Researcher: The site on this GAF domain-containing protein from Planktothricoides is largely hydrophobic, made of a helix and nearby strands, with a few charged residues. How does a 67-residue minibinder cover that surface closely without crowding it?

The target sequence is: MQEITQVFSLILNLERASILFYNQNNSASFCANLYELTPNQHSQGYELSFSDYPKYFQALESEKCMVVYDAKQDPKTTEFTETYLTPLLISSMLDVPIHLKGEIKGVICI

The starting binder is: SALSILRRIKKFVKKNGRDVDSVISLTKKLMKEDKDLSEQDMVILIGFMKTMAAINGKLDDYDFNFN

Structure prediction before any mutation:
């Protein structure tokens, strides 16, 4: 996974890229890897329970792509402020849900 | 594997640039040629193409349904 997220960032010219996989019963997602281009740094092992972030995961089910310009203020993503946005200096989000055979199987977060 | 395809895409982009249509077309071609792609590989590659389209404002221009 580390090489995959790094190649994503290099091909797409992104400052960060992460891949989350949904679990079998669609109750949580797991961050397989997060890559940050400028520090050249990898992180992993985060699990996001859908019950802890209900607005975010509900929005992913209804949108082709979730574009959030001010993630600390937007009700869909403000719940990530202390655990994700502030520590990683993130102000905006673009999150891409991935469907396979009609079901969400993962999310690309940039 | 998704990684082997992405490495070929990286090489293509270094040589030819990162044109959205070309990258997505090549990725789909390589996915069709690889007979051993796992479900996780498919998720990774679909996510790659969808992200490429989205950052270029072309998400509605492509079909990402793989049955």
């Amino acid at each position: 996974m580390q090489e995959i997220t790094q190649v994503f960032s290099l091909i797409l010219n992104l400052e960060r890229a992460s891949i989350l996989f949904y679990n079998q019963n669609n109750s949580a997602s797991f961050c397989a890897n997060l890559y940050e281009l400028t520090p050249n740094q990898h992180s992993q092992g985060y699990e996001l329970s859908f019950s802890d972030y209900p607005k975010y995961f509900q929005a992913l089910e209804s949108e082709k792509c979730m574009v959030v310009y001010d993630a600390k203020q937007d009700p869909k993503t403000t719940e990530f402020t202390e655990t994700y946005l502030t520590p990683l200096l993130i102000s905006s989000m673009l999150d891409v849900p991935i469907h396979l055979k009609g079901e969400i199987k993962g999310v690309i977060c940039i | 594997s998704a990684l082997s395809i992405l490495r070929r895409i990286k090489k293509f982009v270094k040589k030819n640039g990162r044109d959205v249509d070309s990258v997505i077309s090549l990725t789909k071609k390589l996915m069709k040629e690889d007979k051993d792609l796992s479900e996780q590989d498919m998720v990774i590659l679909i996510g790659f193409m969808k992200t490429m389209a989205a950052i270029n404002g072309k998400l509605d221009d492509y079909d990402f349904n793989f049955n």

Modeller: The structures are computed, and every effect on binding comes from a calculation on the interface, not from an experiment. The binder's first helix lies against the target's helix, while its third contacts both that helix and the strands.

Researcher: Round one pairs G47→L with I55→P, both in the binder's third helix. G47 only grazes target I98 and I108, and I55 rests on target L12 and L14. What happens?

Modeller: The pair ranks lower than the start. The leucine reaches target I98, G106, V107 and I108, but the proline has no lasting contact, and binder M42 loses target L100. Leucine may crowd the strands, and proline, lacking a backbone NH, may disturb the helix. This round cannot separate the two.

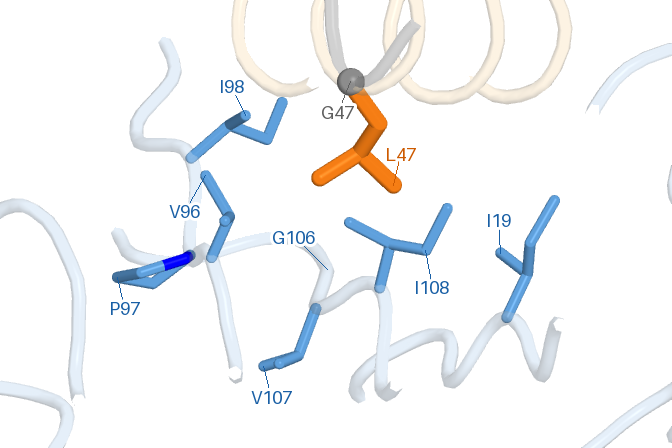
Binder G47→L near target I98, G106, V107 and I108, with the old side chain gray, the new one orange and target residues blue. Dashes in these pictures mark polar contacts in a single prediction; the text counts only contacts that most of the models share.

Researcher: Binder V43, on the same helix, sits against target F21, I98 and K105. What about V43→I?

Modeller: The ranking is essentially unchanged. Isoleucine meets the same three residues, so its extra carbon seems to add little. Valine stays.

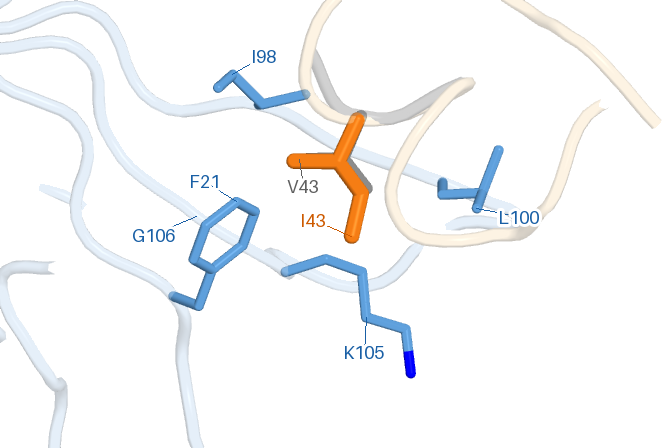
Binder V43→I with target F21, I98 and K105.

Researcher: Next come K10→L in the binder's first helix and F48→L in its third. K10 touches target I11, and F48 lies against target F8, I11 and L12.

Modeller: Together they are predicted to stabilize the complex, and this becomes the running best. Binder L10 spreads across target V7, L10 and I11, while L48 keeps the phenylalanine's partners. Removing a charge beside a nonpolar patch may help, as may a smaller side chain at 48, but neither mutation can be credited alone.

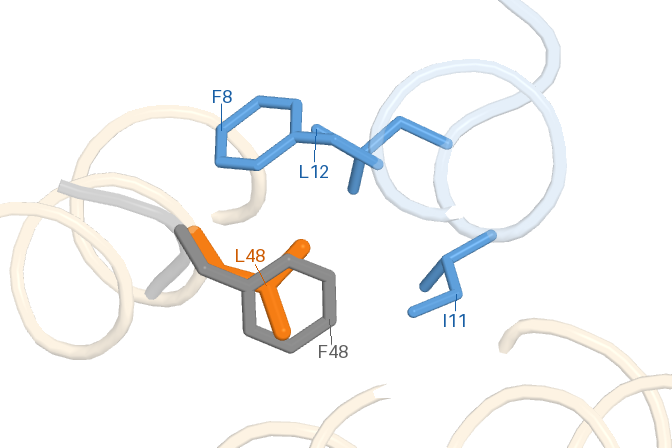
Binder F48→L with target F8, I11 and L12.

Researcher: Binder Q40, early in the third helix, leans on target F21. How does Q40→R fare?

Modeller: It ranks about level with the running best and is not kept. Arginine also leans on F21 and forms no salt bridge, so either long polar side chain appears adequate.

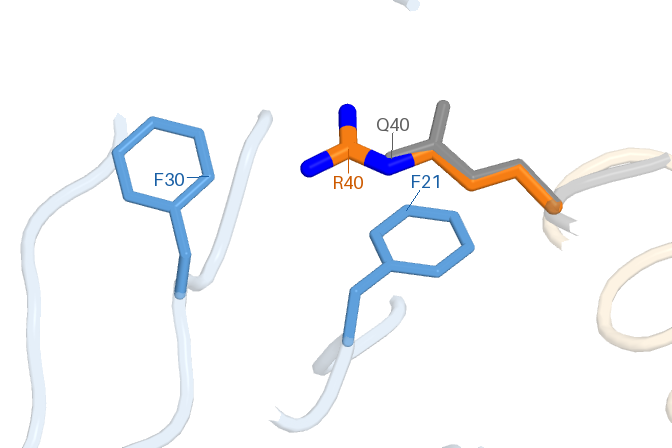
Binder Q40→R with target F21 and F30.

Researcher: Does V43→I behave differently with the two leucines in place? The valine still contacts target F21, I98 and K105.

Modeller: Again the ranking hardly moves. Isoleucine adds target L100, while binder E39 loses target K105. The position seems to accept either branched residue, and valine remains.

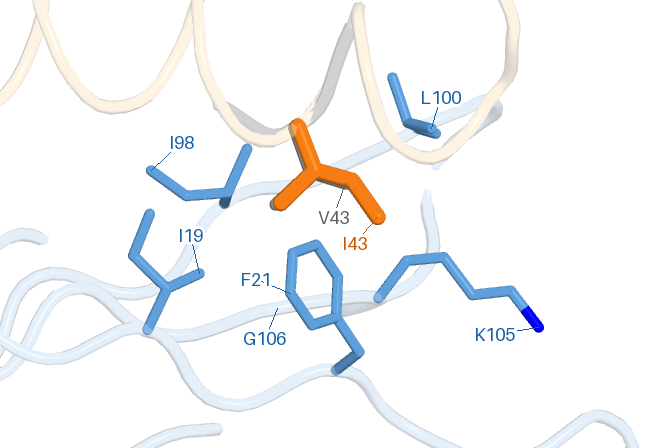
Binder V43→I with target F21, I98, L100 and K105.

Researcher: Now take G47→W with M52→A, both in the binder's third helix. G47 brushes target F8, I98 and I108, and M52 rests on target L12.

Modeller: That combination is predicted to destabilize the complex, so it is dropped. Tryptophan contacts target F8, I19, F21, I98 and G106 through I108, and hydrogen-bonds to the V96 backbone, while the alanine scarcely reaches L12. Yet binder E39, Q40 and M42 each lose a contact. The large ring may lever that end of the helix away, though the alanine's share is unresolved here.

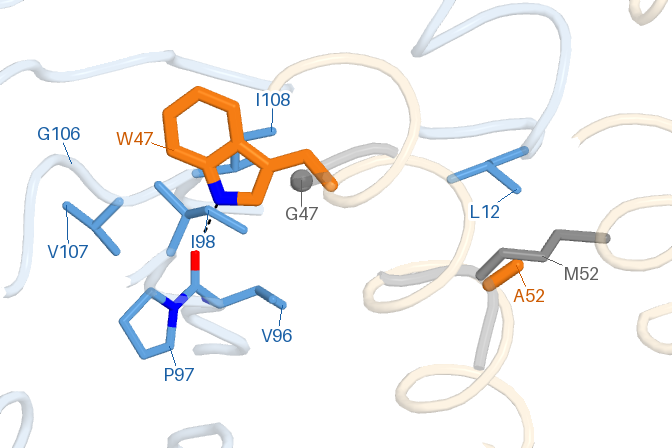
Binder G47→W and M52→A with target L12, V96, I98 and I108.

Researcher: Binder L48 nestles against target F8, I11 and L12. What does L48→Y do?

Modeller: Tyrosine ranks lower, and leucine stays. The partners are the same, but contacts shift elsewhere, including the loss of a hydrogen bond from binder K50 to the target K64 backbone. A bulky ring with a polar hydroxyl probably suits this nonpolar patch less well.

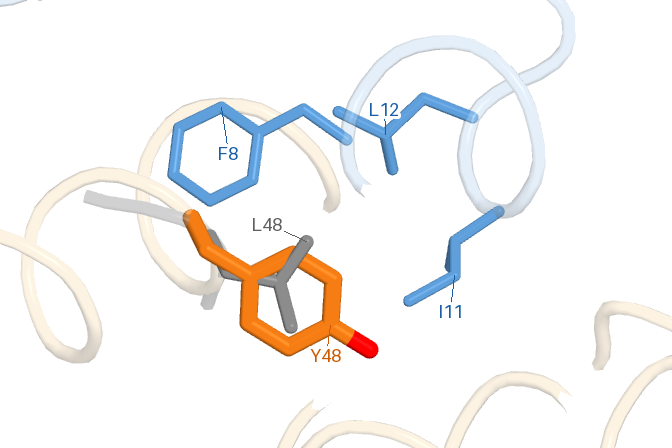
Binder L48→Y with target F8, I11 and L12.

Researcher: F66, in the binder's C-terminal loop, has no persistent contact with the target. And F66→Y?

Modeller: This design ranks higher and takes over as the running best. Y66 makes a backbone-to-backbone hydrogen bond with target K101, and binder I46 gains target L100, although binder T51 and L59 each give up a contact. The hydroxyl does not make that bond, so its effect is presumably indirect, perhaps through how the tail settles.

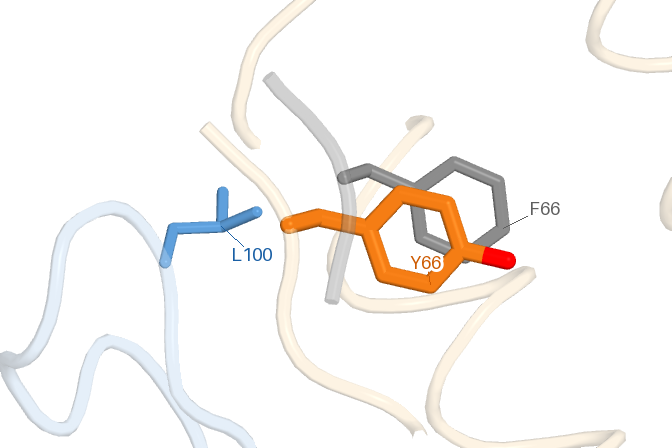
Binder F66→Y near target L100.

Researcher: I44→E puts a charge in the binder's third helix, where isoleucine touches target I4 and F21. What is predicted?

Modeller: There is no clear change, and isoleucine is retained. Glutamate touches the same two residues, possibly using its methylene groups while the carboxylate stays in water.

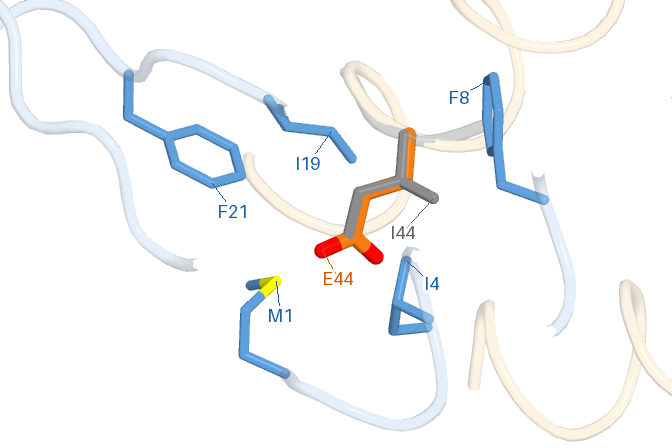
Binder I44→E with target I4, F8 and F21.

Researcher: Binder Y66 bonds to target K101 through its backbone. What follows from Y66→Q?

Modeller: A lower ranking, so tyrosine stays. Glutamine only skims target L100 and K101, the hydrogen bond disappears, and binder I46 loses L100. Since phenylalanine also lacks that bond, the ring and hydroxyl together may be what positions the tail.

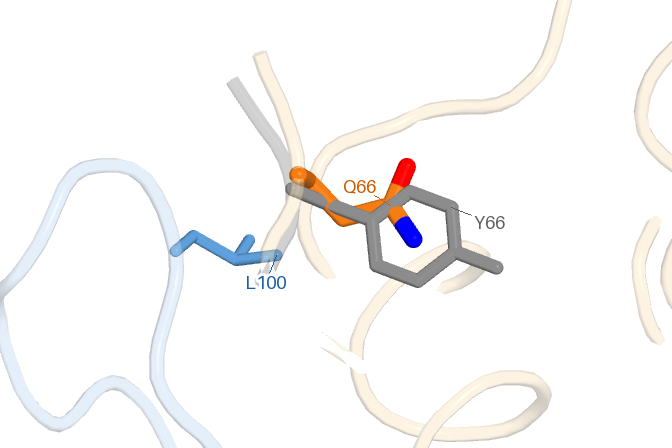
Binder Y66→Q near target L100.

Researcher: In the binder's first helix, L10 covers target V7, L10 and I11. Suppose it shrinks, with L10→A.

Modeller: Predicted stability stays about the same, and the mutation is not adopted. Alanine keeps only target I11, so leucine's wider reach appears dispensable. The gain in round three may owe more to removing the lysine or to F48→L.

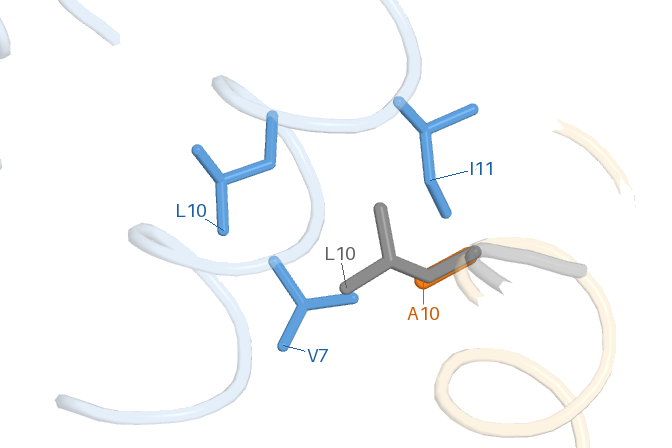
Binder L10→A with target V7, L10 and I11.

Researcher: And binder L10→M, where leucine has those same three partners?

Modeller: It is another near tie, and leucine carries on. Methionine contacts all three. This position seems to tolerate nonpolar side chains of quite different sizes.

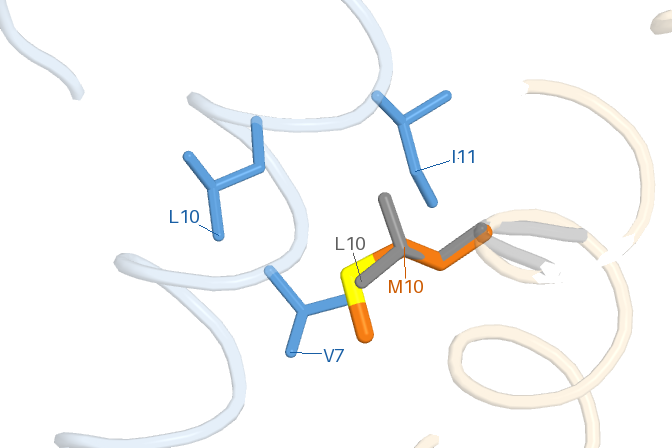
Binder L10→M with target V7, L10 and I11.

Researcher: Binder I46, in the third helix, lies on target I98 and L100. How does I46→L compare?

Modeller: The swap is predicted to destabilize the complex and is set aside. Leucine keeps both partners, so the contacts do not explain the result. Isoleucine branches closer to the backbone, which may fit this strand better.

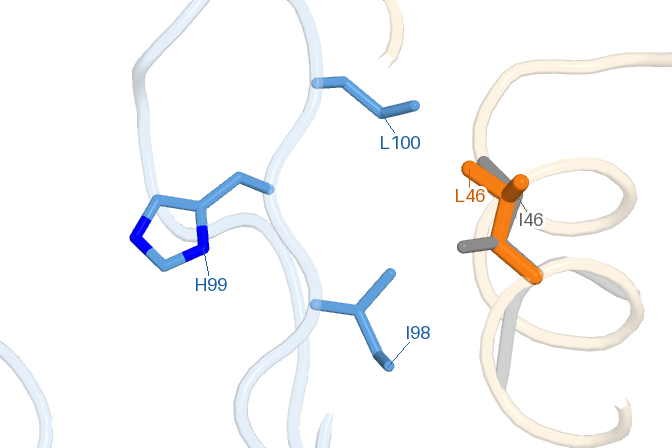
Binder I46→L with target I98, H99 and L100.

Researcher: R18, in a binder loop, hydrogen-bonds to the backbone of target L10 and I11 and touches target N13. What about R18→W?

Modeller: Tryptophan ranks below the running best, so arginine remains. Only the bond to I11 survives, and the N13 contact goes. Arginine can offer several hydrogen-bond donors to the carbonyls at the end of the target's helix, whereas the indole has just one, which likely accounts for the difference.

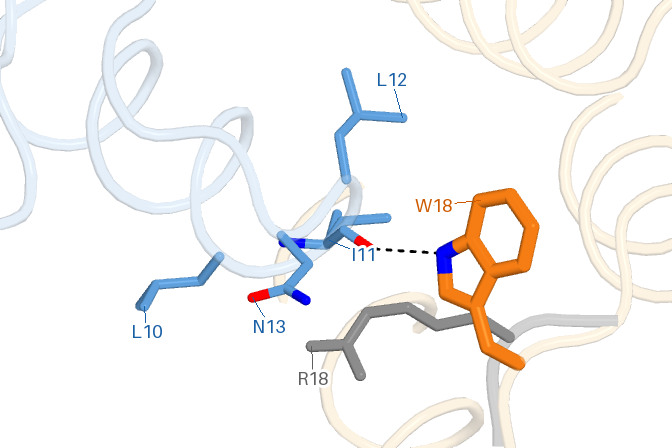
Binder R18→W with target L10, I11, L12 and N13.

Researcher: What does binder M52→A do by itself? The methionine still rests on target L12.

Modeller: It is predicted to stabilize the complex, giving a new running best. Alanine hardly meets L12, but binder R18 now contacts that residue, and binder T51 gains target F8. Removing bulk may let the neighbors settle closer. It also points to tryptophan as the problem in round six, although the background differs.

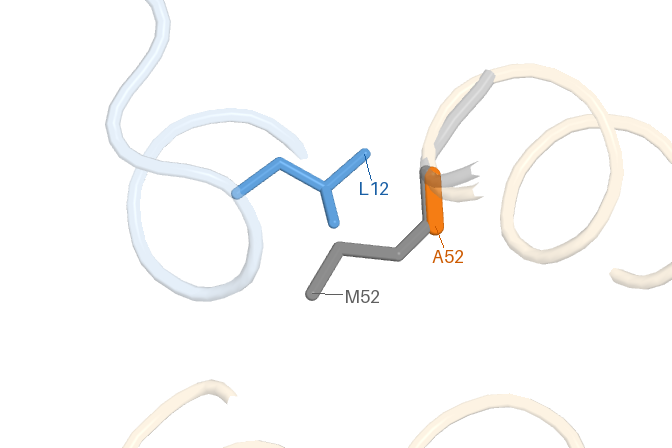
Binder M52→A beside target L12.

Researcher: And G47→L alone, in that design? The binder's glycine is just within reach of target F8, I98 and I108.

Modeller: It ranks lower, and glycine stays. Leucine contacts target F8, I98 and G106 through I108, but binder E39 loses target K105 and binder M42 loses target L100. M42 loses that contact in every design with a larger residue at 47, which suggests that the helix needs to pass very close to the strands here.

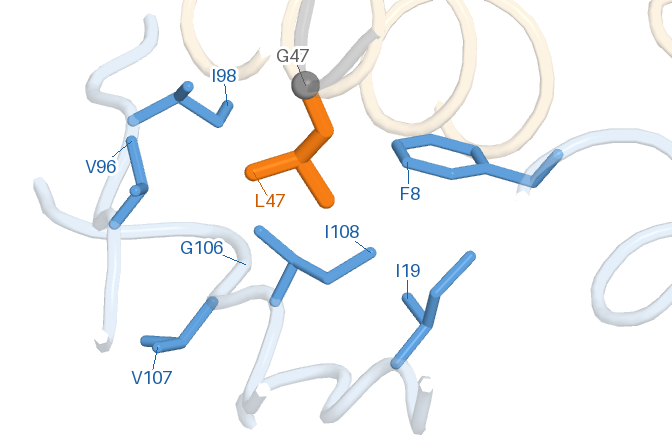
Binder G47→L with target F8, I98, G106, V107 and I108.

Researcher: Which design comes out best overall?

Modeller: The one carrying K10→L, F48→L, M52→A and F66→Y. It ranks far higher than the start and its predicted interface is confident, though whether it really binds is unknown.

Its sequence is: SALSILRRILKFVKKNGRDVDSVISLTKKLMKEDKDLSEQDMVILIGLMKTAAAINGKLDDYDFNYN

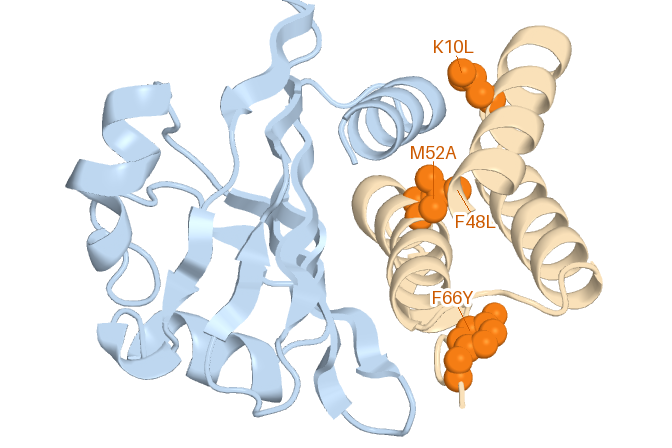
The whole final complex, with the target pale blue, the binder pale orange and the side chains that differ from the start shown as orange spheres.

Researcher: So what does this target want from a binder?

Modeller: The predictions favor a close-fitting nonpolar core. Binder L3, L6, I9, L10 and L48 cover the target's helix, while M42, V43 and I46 cover the strands around target F21, I98 and L100. Leucine is preferred over tyrosine at binder position 48, and isoleucine over leucine at 46. Small residues matter too, with glycine favored at 47 and alanine at 52.

Around that core, the models favor binder R18 for bonding to the target's backbone and Y66 for setting the tail against target K101. Binder K50 adds backbone hydrogen bonds, and R7 and D60 form salt bridges with target E3 and K64, though these three are never varied. Binder positions 10, 40, 43 and 44 tolerate the alternatives tried on their own.

The predictions argue against bulk at 47, tryptophan at 18 and glutamine at 66, and proline at 55 is suspect but never isolated. Above all, they favor side chains that leave their neighbors well seated over those that simply touch more of the target.